# Antibody Fv edits against a Sutcliffiella helix-turn-helix regulator

The target was a helix-turn-helix transcriptional regulator from Sutcliffiella, or possibly one domain of it. Its binding site spanned a helical face and nearby loops, mixing charged and hydrophobic side chains. All structures and changes in binding described here were predicted by computation, not measured.

Target sequence: MPIKGFTCNLRLMFAEEKMKSPNFTQGKFAKRIGLSTTALSALVTERSLPSFEVAYSIAKELNRPIERIWVKFDDRVEVKESDRV

Starting Fv: VH: DVQLQESGPSLVKPSQTLSLTCSVTGDSVTSGHWSWIRKFPGNRLEYMGYVHSSGFTYYNPSLKSRISITRDTSKNQYYLDLNSVTTEDTATYYCANRLEPYWGQGTLVTVSA VL: DIVLTQSPATLSVTPGNSVSLSCRASQSVVILLHWYQQKSHESPRLLIKYASESQSGIPSRFSGSGSGTDFTLSINSVETEDFGMYFCQQDYGLPLTFGGGTKLEIK

Computed backbone of the complex, before any changes:
Amino acid sequence: MPIKGFTCNLRLMFAEEKMKSPNFTQGKFAKRIGLSTTALSALVTERSLPSFEVAYSIAKELNRPIERIWVKFDDRVEVKESDRV
Amino acid sequence: DVQLQESGPSLVKPSQTLSLTCSVTGDSVTSGHWSWIRKFPGNRLEYMGYVHSSGFTYYNPSLKSRISITRDTSKNQYYLDLNSVTTEDTATYYCANRLEPYWGQGTLVTVSA
Amino acid sequence: DIVLTQSPATLSVTPGNSVSLSCRASQSVVILLHWYQQKSHESPRLLIKYASESQSGIPSRFSGSGSGTDFTLSINSVETEDFGMYFCQQDYGLPLTFGGGTKLEIK
Repeated sequence: MPIKGFTCNLRLMFAEEKMKSPNFTQGKFAKRIGLSTTALSALVTERSLPSFEVAYSIAKELNRPIERIWVKFDDRVEVKESDRV
Repeated sequence: DVQLQESGPSLVKPSQTLSLTCSVTGDSVTSGHWSWIRKFPGNRLEYMGYVHSSGFTYYNPSLKSRISITRDTSKNQYYLDLNSVTTEDTATYYCANRLEPYWGQGTLVTVSA
Repeated sequence: DIVLTQSPATLSVTPGNSVSLSCRASQSVVILLHWYQQKSHESPRLLIKYASESQSGIPSRFSGSGSGTDFTLSINSVETEDFGMYFCQQDYGLPLTFGGGTKLEIK
């Protein structure tokens, strides 16, 4: 079964973190969860999907549900402001 | 090194379909998300839509059912079809990656009787 | 749609002086606001991403600031190659939208 068709909200969520804490960086976040900066960048640019363990670690560190970070893309879904990519 | 190149007619008559091709090199059309953007005379830019790596599409509601974005994975190309054009669709059309800063050079399409 | 209003529409400057370009959003875009430069017959070039992060290869005289609805692109000591159009673009919501642009021209 193909697992493609997700969008990733990490860009938005990292922007929200940086607004709250100006010293936040994607690189520091990668270090905190034990992920290379290259691997995290691939998730952010939607070049890959995470393993479950990586998704869990990201969700726990952000305190956000996994399903709010990786959202199933469906071209029948009406575009809303909350559906950010 | 990712490169994008637009191609297609420079002149289209009103009521016809405007069809453009974007050729992608240095990346797979199925590994990224690929957009069409246009710039009207007077320097107004409009985001038209994109095709997701999954094959699903997003279209700007301003274009409603007139727009179609498709791709051909064997040629590593993606396409714009804009139906029922008017002179107000005269613009420079760009292909671009949705999430990374890669743009084509742009192609001017004039809609004129 | 999120409307981006750029001001001024045209900015005349003598090379060597500094300028600031404004972009205001109709609702908060957090920091998902990017700045592009476009010279005649060229495609847009990304200068600043996420309100304040310089794109690789961009001269340090370009900087960005702001968050929420009010954003500024600053160019310190304008050089002759800097003349052209500047657009802000929000990446917070679909459709992606662009400001109307500021033309930077020689005084």

Binder residues are marked HC (heavy chain) or LC (light chain), and unmarked residues belong to the target. Numbering is sequential along each chain and follows no antibody scheme.

In the starting model, LC CDR-L1 lay along the helix running from R11 to M19, and LC D91 formed a salt bridge with R11. The heavy chain covered the T45–R47 stretch and reached K4, F6 and F73. Each round edited the working design, meaning the best one so far, and was compared with it.

## Round 1: HC H33E and LC L32F

HC H33E with LC L32F appeared to impair predicted binding severely. HC H33 in CDR-H1 had hydrogen-bonded to E46, and LC L32 in CDR-L1 had rested against R11, L12 and A15. The variant could not be placed reliably on the target. Glutamate may have repelled E46, or phenylalanine may have crowded the helix. Both edits were dropped.

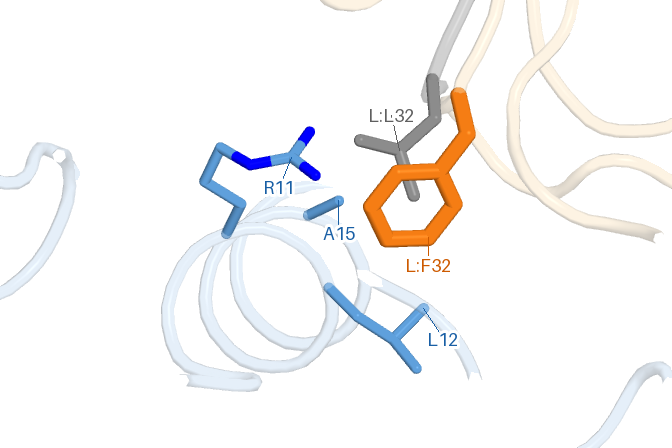
LC L32F near R11, L12 and A15, laid onto the earlier design's pose, with the old side chain gray, the new one orange and target residues blue. Each close-up shows one of several predicted models, with close polar atoms joined by dashes; the text counts only contacts that most of the models share.

## Round 2: LC L94M

The LC L94M variant performed on par with the working design in predicted binding. In CDR-L3, leucine had touched V85, the target's last residue, whereas methionine found no stable partner. LC V30 also lost contact with E16. The tie suggested that these contacts contributed little, and leucine stayed.

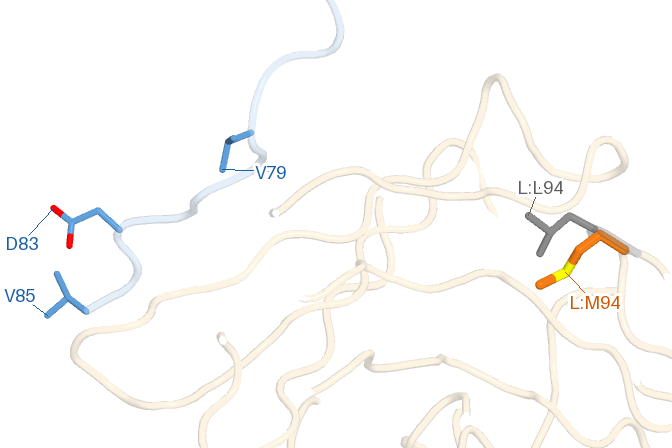
LC L94M with V79, D83 and V85.

## Round 3: HC S31W and HC S54Y

With HC S31W and HC S54Y, predicted affinity fell. In CDR-H1, HC S31 had made a backbone hydrogen bond to R47, while tryptophan lay against M1 and R47. In CDR-H2, HC Y54 added I3 to serine's contact with K4. The pose moved, and HC H52 lost its hydrogen bond to the F6 backbone. The added bulk may have displaced more useful polar contacts, and neither edit was kept.

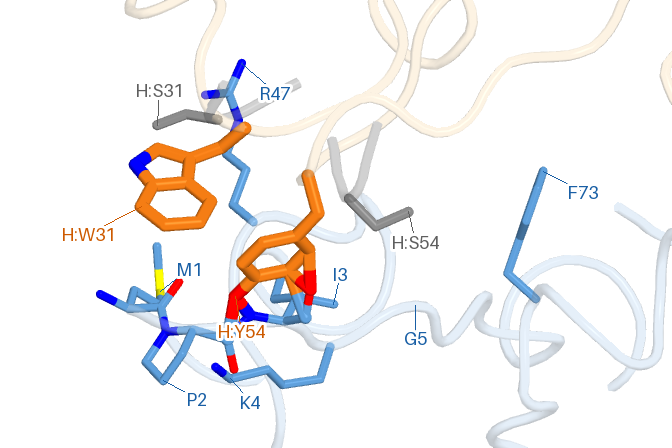
HC S31W and HC S54Y with M1, I3, K4 and R47.

## Round 4: HC H52V

HC H52V likely lost heavily to the working design on predicted binding. This CDR-H2 histidine had hydrogen-bonded to the F6 backbone while leaning on F73. Valine has neither a polar group nor a ring, which may explain why no dependable binding pose emerged. It was discarded.

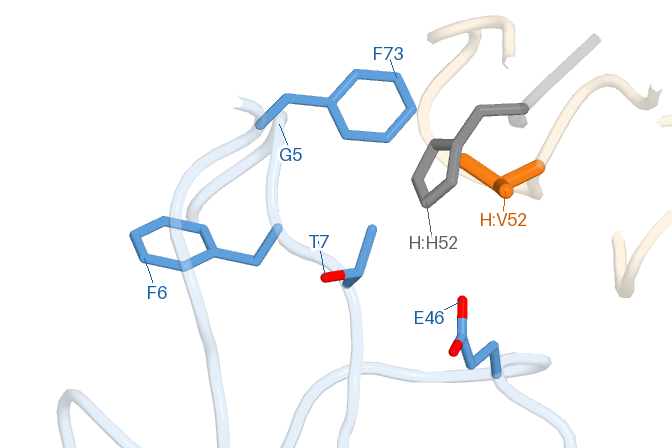
HC H52V with F6, E46 and F73.

## Round 5: HC H52Y

HC H52Y appeared to weaken predicted binding. Tyrosine kept the F73 contact and reached T7, and HC S31 gained a hydrogen bond to R47, but the bond to the F6 backbone disappeared. A ring alone seemed insufficient, perhaps because tyrosine's hydroxyl sits farther out than histidine's nitrogens. Histidine stayed.

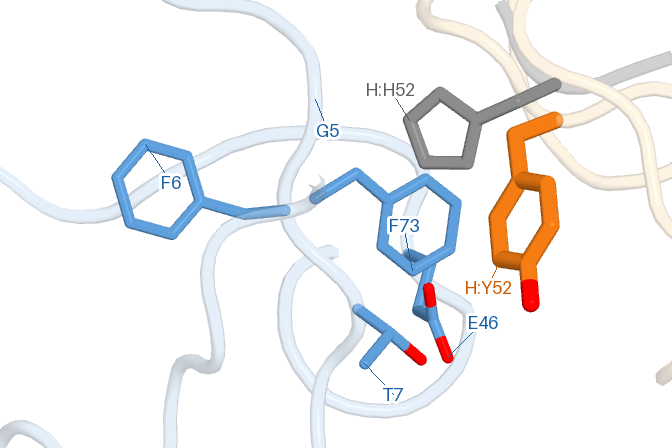
HC H52Y with F6, T7 and F73.

## Round 6: LC D91G

The LC D91G variant performed far worse than the working design in the predictions. Glycine removed the CDR-L3 carboxylate that had paired with R11, and the complex could no longer be modelled with confidence. That salt bridge was plausibly an anchor, especially with the positive HC R98 also close to R11. Aspartate was retained.

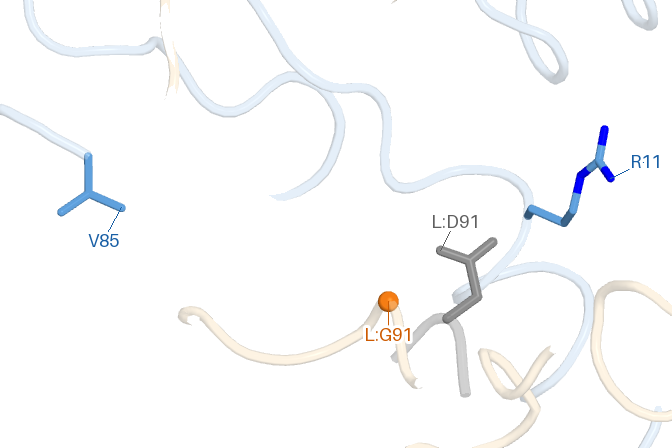
LC D91G with R11 and V85.

## Round 7: HC S54R and HC F56Y

For HC S54R with HC F56Y, computed affinity dropped. In CDR-H2, HC S54 had touched K4, whereas arginine only grazed G5. HC Y56 kept phenylalanine's contacts with F73 and D75 and added K4. A positive charge may have been unwelcome near K4, but the effects of the two edits could not be separated. Neither was kept.

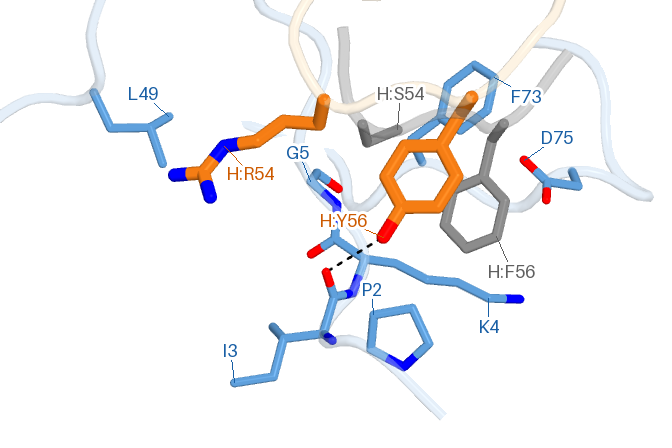
HC S54R and HC F56Y with K4, G5, F73 and D75.

## Round 8: HC S53D and HC L99R

The pair HC S53D and HC L99R likely lost on predicted binding. HC S53 in CDR-H2 had no consistent partner, and aspartate merely brushed the like-charged E46. HC L99 in CDR-H3 had nestled against R11, T45 and E46, but arginine kept only R11, another positive residue. Repulsion at either position may have outweighed a new backbone hydrogen bond from LC D91 to R11. Both edits were dropped.

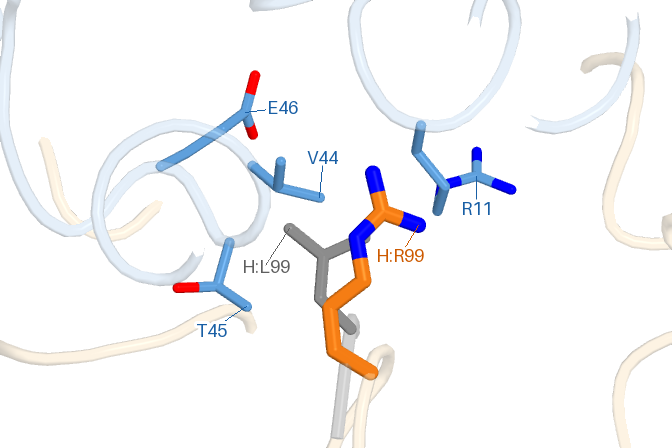
HC L99R with R11, T45 and E46.

## Round 9: HC L99Y

HC L99Y appeared to improve predicted binding. Tyrosine preserved leucine's contacts with R11, T45 and E46 and added a hydrogen bond to E46. A large, uncharged side chain with a polar tip probably suited this spot between oppositely charged residues. The variant became the working design.

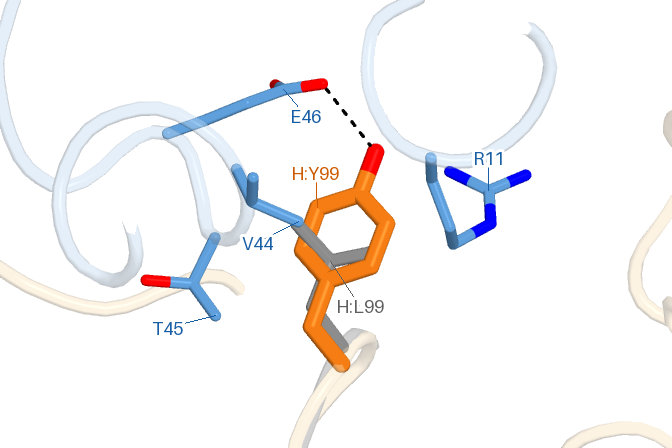
HC L99Y with R11, T45 and E46.

## Round 10: HC S54I and LC D91S

The variant with HC S54I and LC D91S performed much worse than the working design in modelled binding. HC S54 had only skimmed G5 and F73, and isoleucine settled against G5. LC S91 lost all of aspartate's hold on R11, including the salt bridge and backbone hydrogen bond. Given round 6, that loss was the likelier cause. Neither edit was adopted.

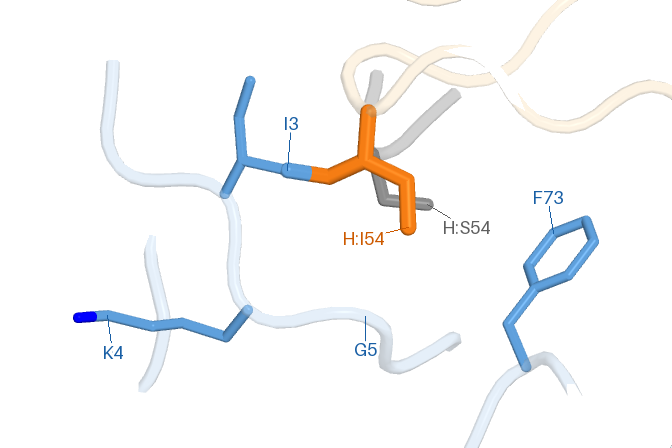
HC S54I with K4, G5 and F73.

## Round 11: HC Y99T and LC L32E

With HC Y99T and LC L32E, predicted affinity fell sharply. No trustworthy pose was found to replace the contacts of HC Y99 with R11, T45 and E46, or those of LC L32 with the helix. Threonine may have been too short to fill tyrosine's place, and glutamate may have been ill suited to the nonpolar L12 and A15. Both were discarded.

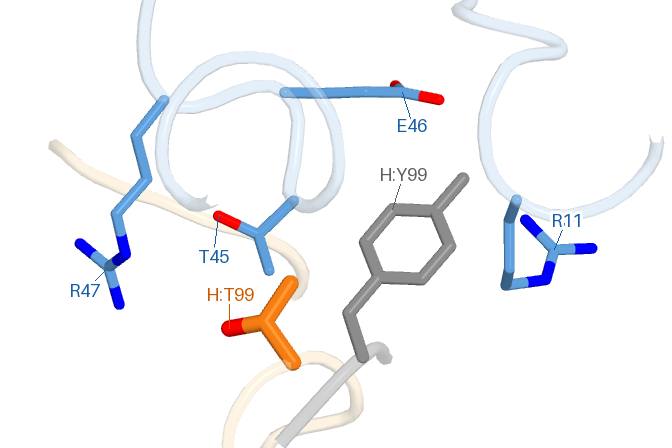
HC Y99T with R11, T45 and E46, laid onto the earlier design's pose.

## Round 12: HC H52E and LC D91Y

HC H52E with LC D91Y likely lost by a wide margin on predicted binding. HC H52 had been hydrogen-bonding to E46 and the F6 backbone, while glutamate kept just a faint touch on F73. LC Y91 gave up R11 with no lasting replacement. In the altered pose, LC L94 reached E81, HC H33 lost its bond to the T45 backbone, and HC R98 left R11. Both positions had been sensitive to single edits, so either could have been responsible. The pair was dropped.

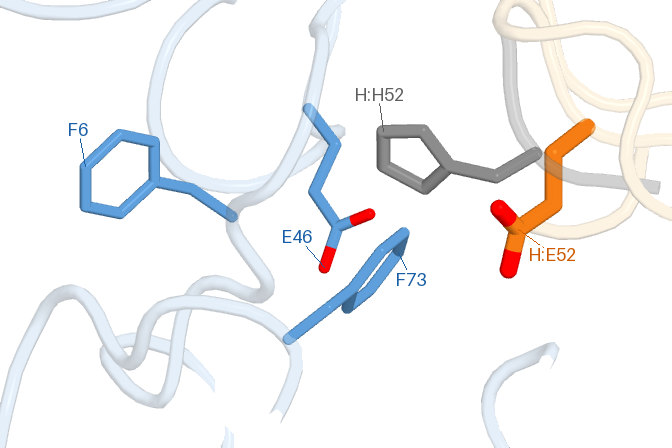
HC H52E with F6, E46 and F73.

## Round 13: HC H33T

HC H33T appeared to strengthen predicted binding. Histidine had pressed against E46 and made hydrogen bonds at the T45–E46 backbone, while threonine kept only a hydrogen bond to E46. The pose shifted, possibly because the smaller residue let the heavy chain settle better, though the contacts alone did not explain the gain. The edit was carried forward.

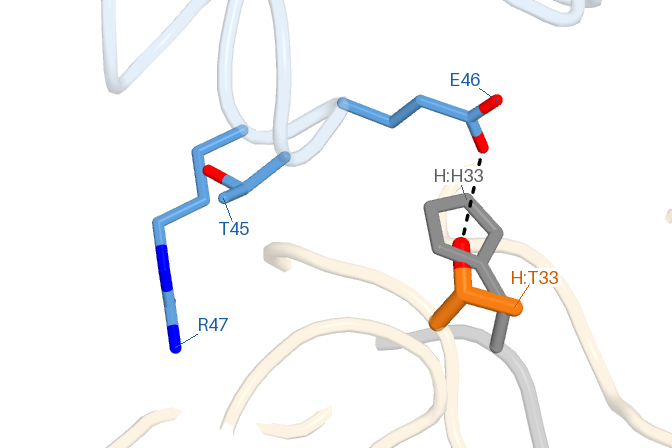
HC H33T with T45, E46 and R47.

## Round 14: HC F56D and LC V30L

The variant with HC F56D and LC V30L performed better than the working design in predicted binding. HC F56 had lain against P2, G5 and F73. Aspartate stayed in touch with F73, formed a salt bridge with K4 and hydrogen-bonded to the G5 backbone. In CDR-L1, the longer LC L30 added E16 to valine's contacts with A15 and M19.

As the pose adjusted, HC Y50 met F73 and HC S31 lost a hydrogen bond to R47. Charge pairing and fuller coverage of the helix could each have helped, and both edits joined the working design.

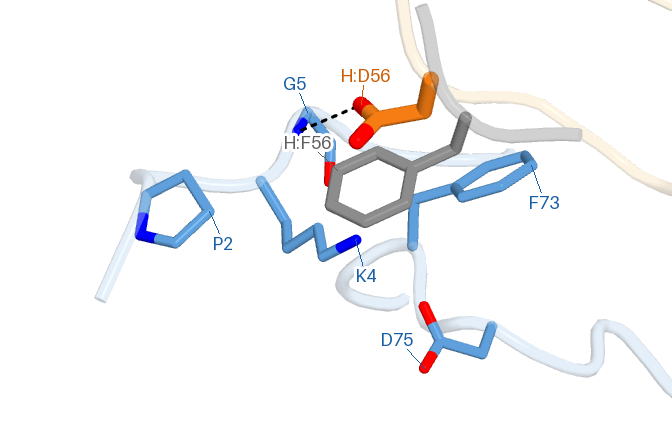
HC F56D with P2, K4, G5 and F73.

## Round 15: HC Y99G

For the HC Y99G variant, computed affinity fell steeply. Glycine retained none of tyrosine's contacts with T45 and E46. The binder moved, bringing HC G32 into a backbone hydrogen bond with E46 and HC H52 against T7. However, HC S31 and HC S53 lost their bonds to R47 and E46, and HC Y50 left F73. Tyrosine's bulk seemed to support the surrounding interface, and it was retained.

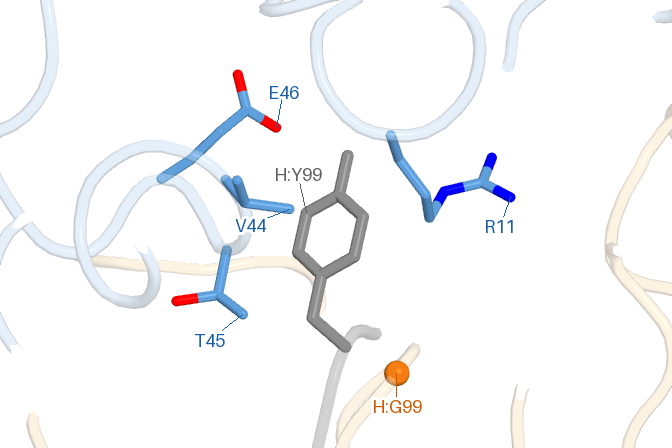
HC Y99G with R11, T45 and E46.

## Round 16: LC L32P

LC L32P likely lost badly on predicted binding. Leucine had spanned R11, L12 and A15, but proline reached only A15. LC D91 no longer lay snugly against R11, LC Y92 left L12, and the salt bridge between HC D56 and K4 broke, although HC S31 regained a bond to R47. Proline probably covered too little of the helix and may have distorted CDR-L1. Leucine stayed.

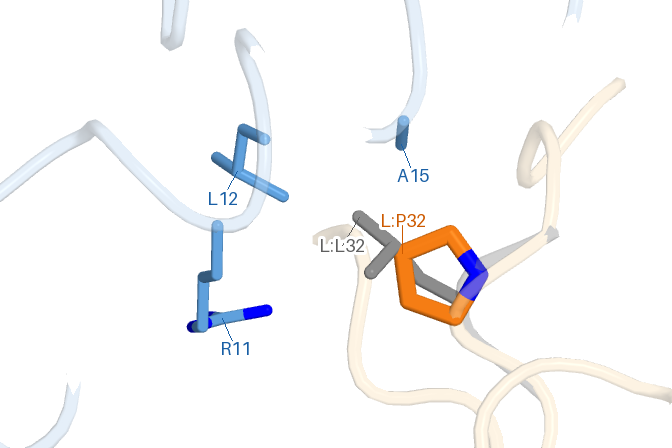
LC L32P with R11, L12 and A15.

## Round 17: HC Y99L

HC Y99L, a return to the starting residue, appeared to impair predicted binding. Leucine touched T45 and E46 and picked up R11, but it could not make tyrosine's hydrogen bond to E46. HC H52 also stopped resting against E46. The smaller loss than with glycine suggested that both bulk and the hydroxyl mattered. Tyrosine was kept.

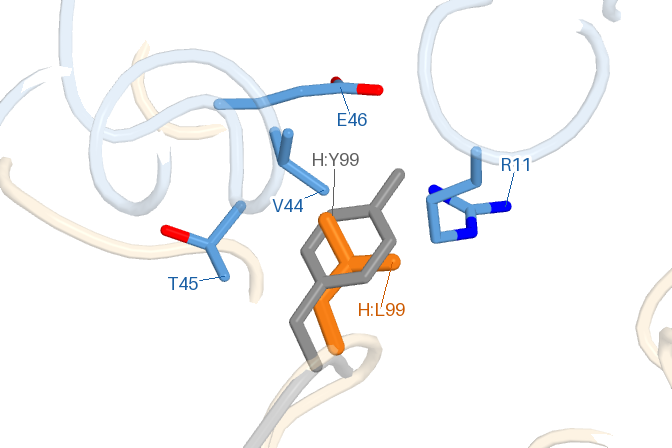
HC Y99L with R11, T45 and E46.

## The final design

The best design was the one from round 14, carrying HC H33T, HC F56D, HC L99Y and LC V30L. It was predicted to bind far better than the starting Fv, and its interface was modelled with confidence.

Final Fv: VH: DVQLQESGPSLVKPSQTLSLTCSVTGDSVTSGTWSWIRKFPGNRLEYMGYVHSSGDTYYNPSLKSRISITRDTSKNQYYLDLNSVTTEDTATYYCANRYEPYWGQGTLVTVSA VL: DIVLTQSPATLSVTPGNSVSLSCRASQSVLILLHWYQQKSHESPRLLIKYASESQSGIPSRFSGSGSGTDFTLSINSVETEDFGMYFCQQDYGLPLTFGGGTKLEIK

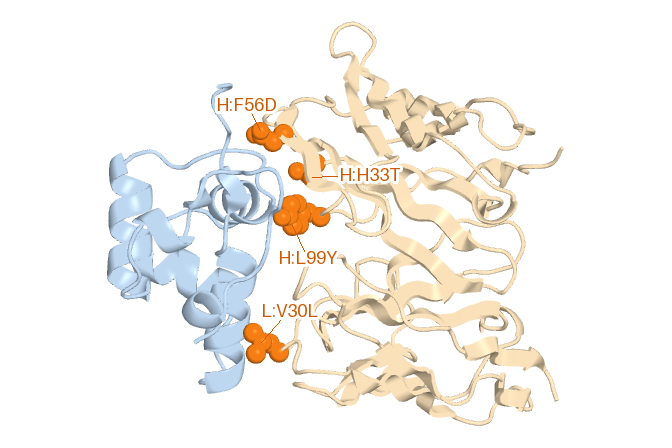
The whole final complex, with the target pale blue, the binder pale orange and side chains that differ from the start as orange spheres.

## What the target wants from a binder

The predictions favored an aspartate at LC 91 to pair with R11, a histidine at HC 52 to engage the F6 backbone, E46 and F73, and a tyrosine at HC 99 to cover T45 and hydrogen-bond to E46. They also preferred threonine to histidine at HC 33. Along the helix, they favored leucine at LC 32 for R11, L12 and A15. Leucine at LC 30 and aspartate at HC 56, opposite K4, were favored as a pair. HC D27 and HC E100 formed salt bridges with R47 in both the starting and final models, but were never varied.

The predictions argued against removing the charge at LC 91, replacing HC H52, shrinking HC 99 or placing proline at LC 32. Larger residues at HC 31 and HC 54, and like charges near K4, R11 or E46, also fared poorly, though only in paired edits that left their individual costs uncertain.